# Shaping a minibinder for a Flavobacterium DUF2188 protein

The target is a DUF2188 domain-containing protein from Flavobacterium.

Target sequence: MIARKIYHVTTNGNLGWKSMMENSCRTSVSGISKQDVVNRTIAMAKHHAKCSVVIHKRDGSIEEEKTYPINS

Starting minibinder: SLSRAEKIRILLDQFDNAVTSINIAKAHGGKNYEKIKRKAIEEMKSVLDKLKIVAGLSSGDVNKLKSLLDAGSDYTEVFNMLVSAVRALQ

Computed backbone of the complex, before any changes:
């Protein structure tokens, strides 16, 4: 049984964005552009057998969840 | 090889990320919130112990900050207190 991995994309202080895996206290990806952090996090997510990327708004609420693989 | 300043920055980032994980779980973690919060608090305490060694944070400050974590204080405010204490060691 392979557990689903989850990344969260959140703001990184007043400047920029970061991603971190759920239950981790380490930054996976960081940068100024939200779309750049999202795209780089998705690239990482696709290397796992089962993975989701949860994208948050600046206020912390969930904007979108992308689940991989798409057609399984 | 990491400099002392880089080690401190990484440790502060780990504390901030633990706060972030609690906030995410509170808003969106569902039934796993208490487990995630408990694990994040233990990580924050571990970071405080490491900052005692790496940054010279006093035992008094470590114990005070751990007490605030156990009391359920505003974790963002605890992080701000930690940053201030580390900066005062310059």
């Amino acid at each position: 049984m392979i557990a689903r991995k989850i990344y969260h994309v959140t703001t990184n202080g007043n400047l920029g964005w970061k991603s971190m895996m759920e239950n981790s206290c380490r930054t996976s990806v960081s940068g100024i552009s939200k779309q750049d952090v999202v795209n780089r996090t998705i690239a990482m997510a696709k290397h796992h057998a089962k993975c989701s990327v949860v994208i948050h708004k600046r206020d912390g609420s969930i904007e979108e969840e992308k689940t991989y693989p798409i057609n399984s | 090889s990491l400099s002392r300043a880089e080690k401190i920055r990484i440790l502060l980032d780990q504390f901030d990320n633990a706060v972030t994980s609690i906030n995410i779980a509170k808003a969106h973690g569902g039934k796993n919130y208490e487990k995630i919060k408990r694990k994040a608090i233990e990580e924050m305490k571990s970071v405080l112990d490491k900052l005692k060694i790496v940054a010279g944070l006093s035992s008094g400050d470590v114990n005070k900050l751990k007490s605030l974590l156990d009391a359920g204080s505003d974790y963002t405010e605890v992080f701000n207190m930690l940053v201030s204490a580390v900066r005062a060691l310059q």

All structures and binding effects described here are computed predictions, not measurements.

## Around the target's Met20 and Cys25

The first mutant, Q14E in the binder's helix 1, ranks about level with the start. Gln14 only grazes the target's loop residues Cys25 and Arg26. Glutamate could in principle attract that arginine, but the model cannot place this mutant reliably. The starting design remains the current lead.

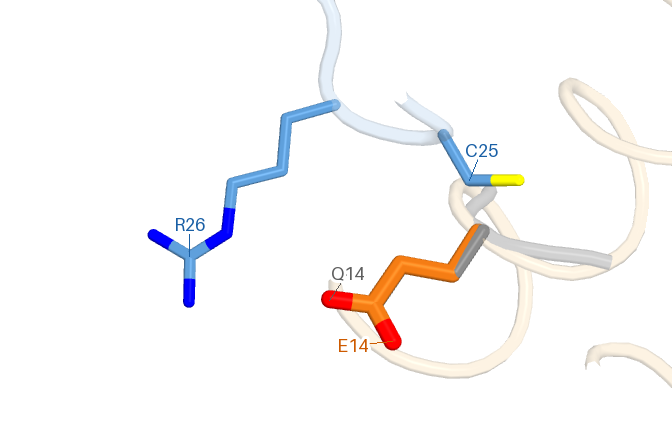
Q14E beside the target's Cys25 and Arg26, with the old side chain gray, the new one orange and target residues blue. Each close-up shows one of several predicted models, with close polar atoms joined by dashes; the text goes by what most predictions agree on, which may be fewer bonds.

Reversing a charge on helix 2 with E43K has essentially no predicted effect, and is not kept. Glu43 rests against the target's Cys25, while the mutant's placement is too uncertain to say what lysine does.

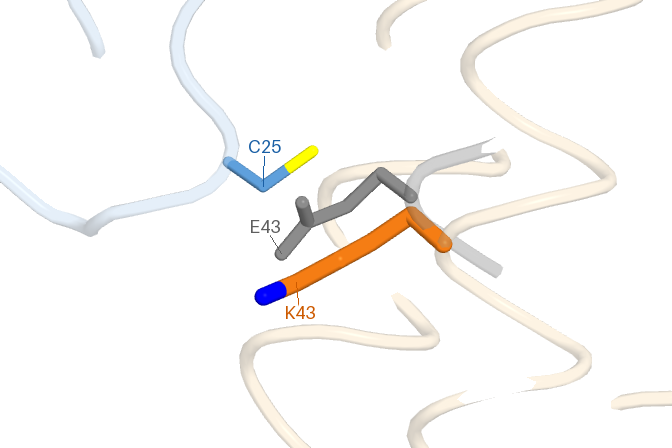
E43K next to the target's Cys25.

With S21R in helix 1, the design is more likely to bind, by the model, and becomes the current lead. Ser21 brushes the target's Met20, yet Arg21 finds no lasting partner. Instead, the binder shifts: its Thr20 now packs against and hydrogen-bonds to the target's Lys18, and its Ala27 replaces His28 against the target's Ile62. Binder Glu43 also leaves Cys25. The benefit may therefore come indirectly, from this repositioning.

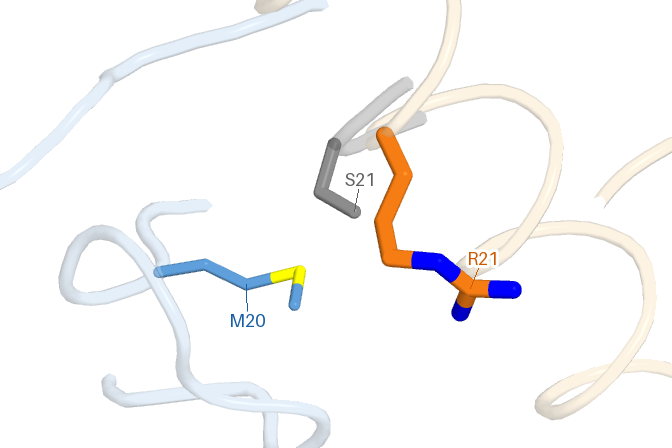
S21R with the target's Met20.

## Across the target's strands

Pairing D16L in helix 1 with F79D in helix 4 ranks far lower. In the lead, Asp16 forms a salt bridge with the target's Lys18, and Phe79 lies against the target's Asn12 and Leu15. The mutant has no dependable modelled complex. Removing a charge pair or putting a carboxylate beside leucine could each be costly, but their effects cannot be separated here.

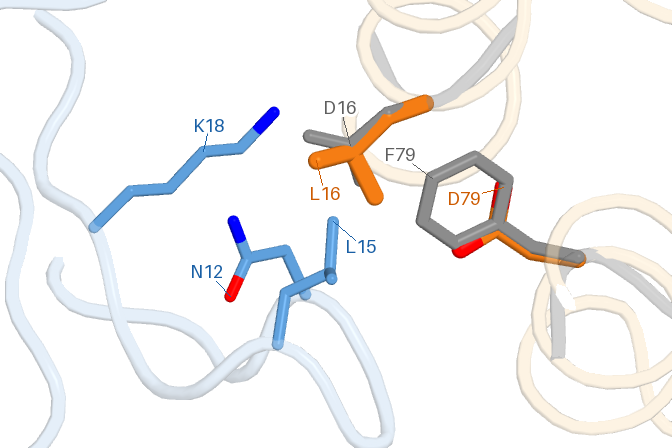
D16L and F79D laid onto the earlier design's pose, with the target's Asn12, Leu15 and Lys18.

The predicted effect of H28R, further along helix 1, is strongly positive, and it joins the lead. Like histidine, Arg28 packs against the target's His8, but it adds a salt bridge to the target's Glu22. Its length and stable positive charge probably let it engage this acidic loop residue.

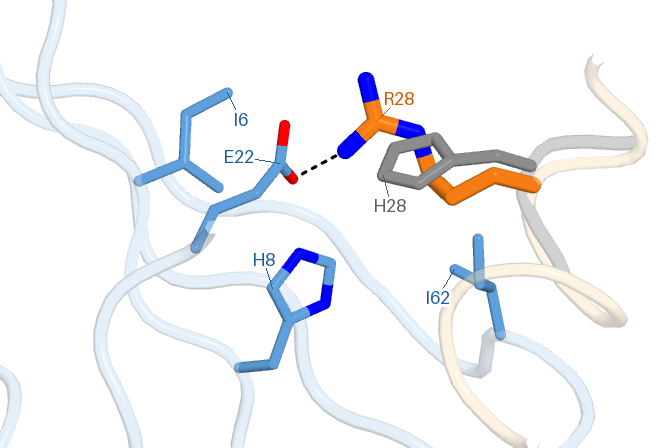
H28R among the target's Ile6, His8, Glu22 and Ile62.

Next door, A27M is expected to hurt. Methionine keeps alanine's contact with the target's Ile62 and also reaches His56. Elsewhere the binder gains packing against the target's Asn12, Gly13 and Leu15, while its Asp16 stops packing against Lys18. These contacts do not readily explain the decline, and Ala27 stays.

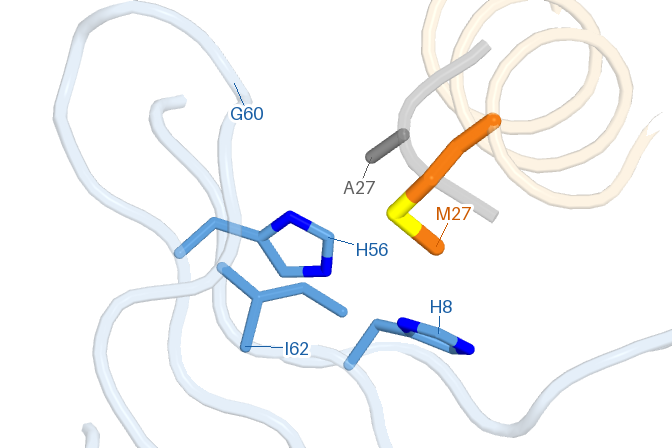
A27M near the target's His8, His56, Gly60 and Ile62.

Predicted affinity is much lower when the reversal R28H is combined with R87K in helix 4. His28 barely reaches the target's His8 and Glu22, and Lys87 loses arginine's faint touch on the target's Leu15. Binder Val83 gains contact with that leucine, but binder Asn17 loses its hydrogen bond to the target's Thr27. Given the result for H28R alone, the missing salt bridge is the likeliest cause.

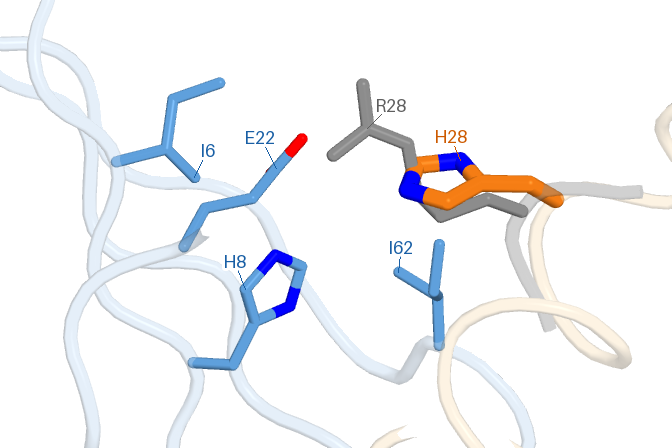
R28H with the target's Ile6, His8, Glu22 and Ile62.

## The polar patch at the target's Lys18

The mutant carrying D16E and R87K ranks far below the lead. Asp16 holds the target's Lys18 through packing, a salt bridge and a backbone hydrogen bond. Glu16 instead bonds to the backbone of the target's Gly13, and Lys87 again has no stable partner. Glutamate's extra carbon may spoil the geometry despite preserving the charge, though neither mutation is tested alone.

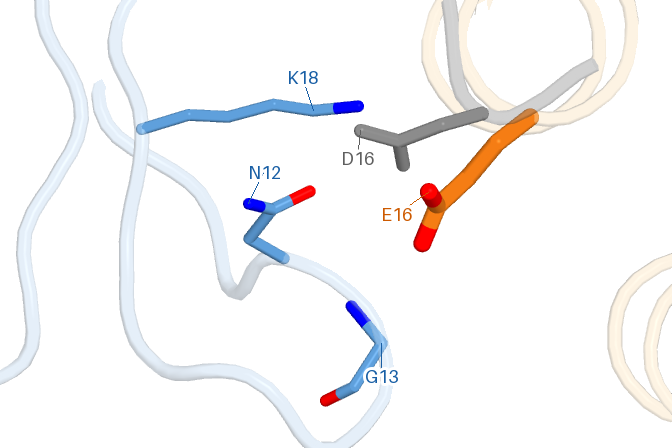
D16E beside the target's Asn12, Gly13 and Lys18.

T20Y, in helix 1, makes binding much less likely, by the model. Thr20 nestles among the target's Thr10, Lys18 and Met20 and hydrogen-bonds to the lysine. Tyrosine extends the packing to the target's His8 but loses that bond, and binder Asn17 loses its bond to the target's Thr27. The site seems to suit a small hydroxyl side chain better than a bulky ring.

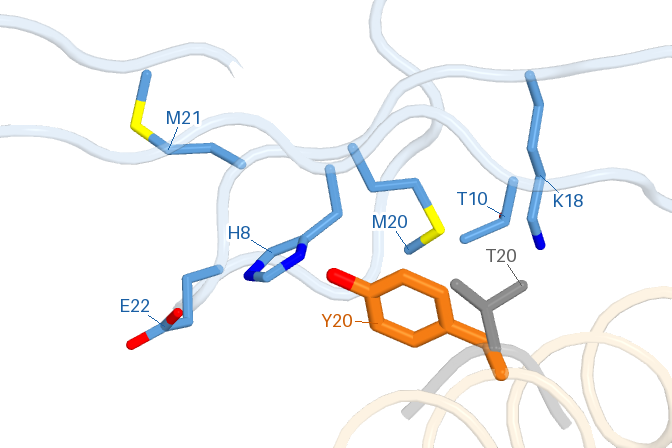
T20Y amid target residues including His8, Thr10, Lys18 and Met20.

Together, D16S and N23T in helix 1 are expected to help, and both are carried forward. Ser16 gives up the salt bridge but hydrogen-bonds to the target's Asn12 and Lys18, keeping the backbone bond. Thr23 settles against the target's Gly60, where Asn23 had no regular contact.

Elsewhere, binder Asp13 and Thr20 gain hydrogen bonds to the target's Thr27 and Thr10 respectively, and binder Val83 meets Leu15. Either mutation could be responsible, but in this pairing position 16 apparently needs no charge.

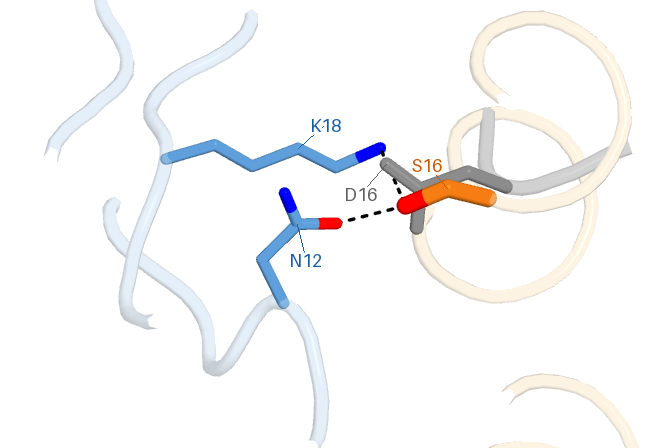
D16S with the target's Asn12 and Lys18.

## The target's His8 and the loop beyond Met20

Swapping isomers with I24L, in helix 1, has a strongly negative predicted effect. Both side chains lie against the target's His8, and leucine also reaches His56, but binder Ala27 loses the target's Ile62. Isoleucine branches closer to the backbone, a shape that may seat this part of the helix better.

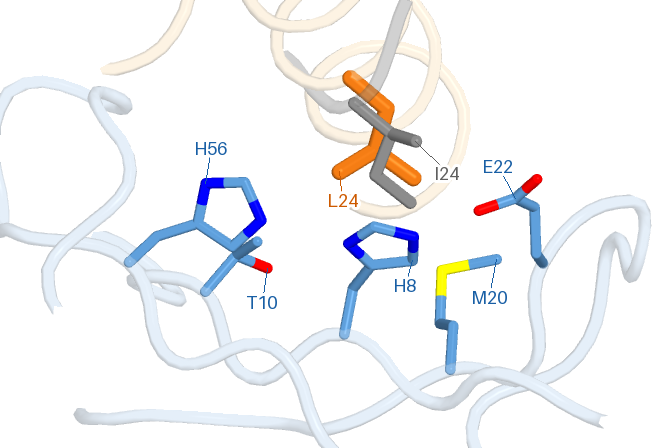
I24L among the target's His8, Thr10, Met20, Glu22 and His56.

R21K leaves predicted affinity about the same, so Arg21 stays. Arginine skims the target's Met20, Ser24 and Cys25, and lysine skims Met20 and Ser24. With such light contact, these long, positive side chains appear interchangeable.

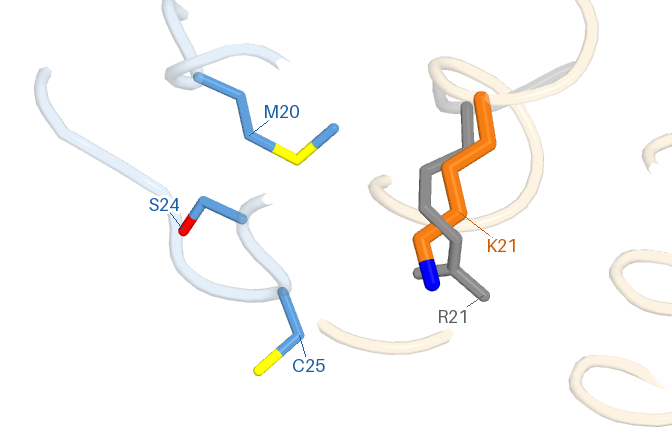
R21K beside the target's Met20, Ser24 and Cys25.

A double aromatic mutant, N17Y with R21W, ranks lower. Asn17, in helix 1, hydrogen-bonds to the target's Lys18, Thr27 and Cys25 backbone. Tyrosine keeps the packing on the target's Met20 but trades those bonds for contact with Ser24 and Cys25, including a bond to the Ser24 backbone. Trp21 leans on the target's Glu22 and Asn23.

Binder Asp13 also loses its bond to Thr27, and binder Ser16 its backbone bond to Lys18. The added packing probably fails to repay the disrupted polar network.

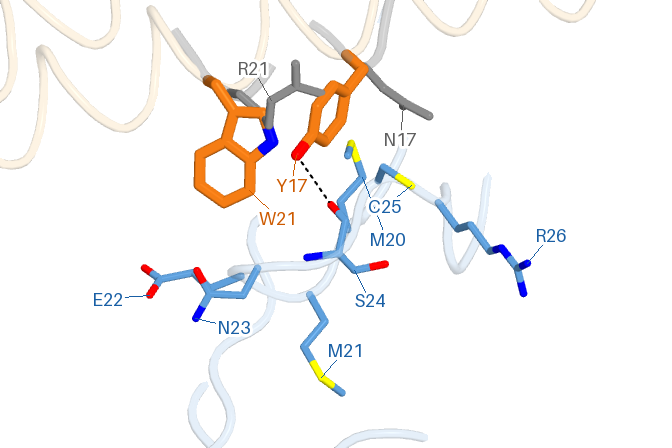
N17Y and R21W along the target's stretch from Met20 to Arg26.

## Helix 4 and the surface around the target's His56

Combining I24N with T76Y in helix 4 is expected to hurt badly. Asn24 retains contact with the target's His8 and hydrogen-bonds to His56. Where Thr76 hardly meets the target, Tyr76 packs against its Thr11 and Asn12 and bonds to its Thr10 and Thr11 backbone. Binder Asp13 loses its bond to the target's Thr27. Losing isoleucine's nonpolar shape is a plausible cause, though tyrosine may contribute.

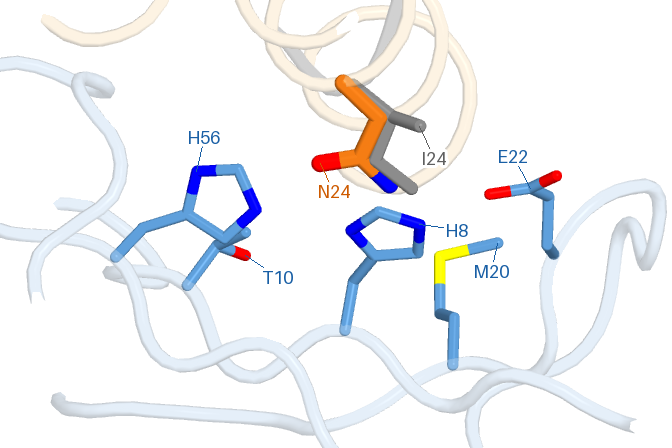
I24N with the target's His8, Thr10, Met20, Glu22 and His56.

A27N ranks alongside the lead and is not adopted. Asparagine keeps alanine's contact with the target's Ile62 and adds hydrogen bonds to His56 and the Gly60 backbone, while binder Ile24 gains contact with the target's Glu22. The new bonds may only offset the cost of stripping water from the amide.

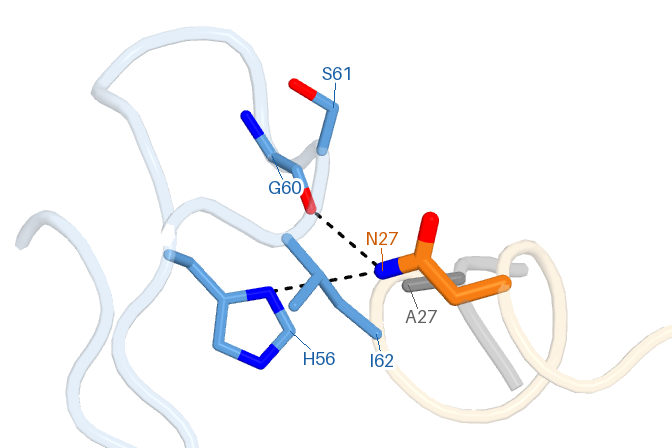
A27N near the target's His56, Gly60, Ser61 and Ile62.

Removing a helix 4 side chain with R87G is predicted to be roughly neutral, and the lead is unchanged. The glancing contact with the target's Leu15 disappears, as does binder Asp13's bond to the target's Thr27, suggesting that neither matters much.

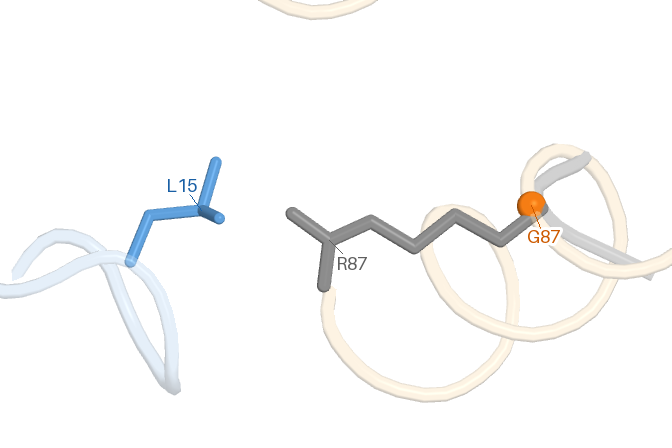
R87G beside the target's Leu15.

With I24H, the design is far less likely to bind, by the model. Histidine still packs against the target's His8. Binder Asp13 loses its bond to the target's Thr27, but that also happens with the neutral R87G, so the contacts leave the drop unexplained. A flat, polar ring may simply fit less well than isoleucine.

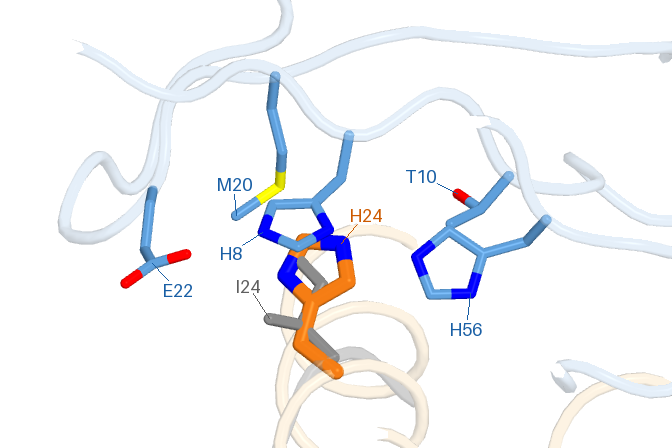
I24H among the target's His8, Thr10, Met20, Glu22 and His56.

## The whole interface

The best design carries D16S, S21R, N23T and H28R. It ranks far higher than the start, and its interface is predicted with confidence.

Final sequence: SLSRAEKIRILLDQFSNAVTRITIAKARGGKNYEKIKRKAIEEMKSVLDKLKIVAGLSSGDVNKLKSLLDAGSDYTEVFNMLVSAVRALQ

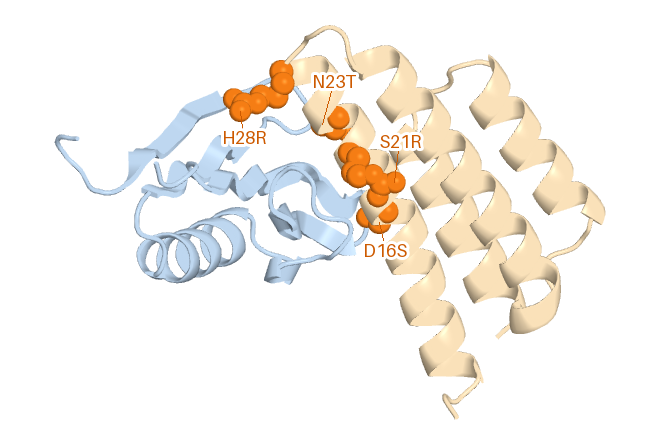
The final complex, with the target pale blue, the binder pale orange and side chains that differ from the start as orange spheres.

The predictions favor a binder whose helix 1 brings compact hydrogen-bonding side chains to the target's Lys18: Ser16, Asn17 and Thr20. Further along, they favor Ile24 against the target's His8 and a long, positive Arg28 reaching its Glu22. Binder Thr23 and Ala27 cover the target's Gly60 and Ile62, with asparagine tolerated at 27, while position 21 accepts arginine or lysine. On helix 4, Phe79 and Val83 offer nonpolar surface to the target's Leu15, and Asn80 bonds to the backbone of the target's Asn14.

The predictions disfavor tyrosine at 20, methionine at 27 and every tested replacement for Ile24. Leucine or glutamate at 16, aspartate at 79 and aromatics at 17 and 21 also warrant caution, though that evidence comes only from double mutants. Against this target, the model appears to reward side chains of fitting size and shape more than extra contacts.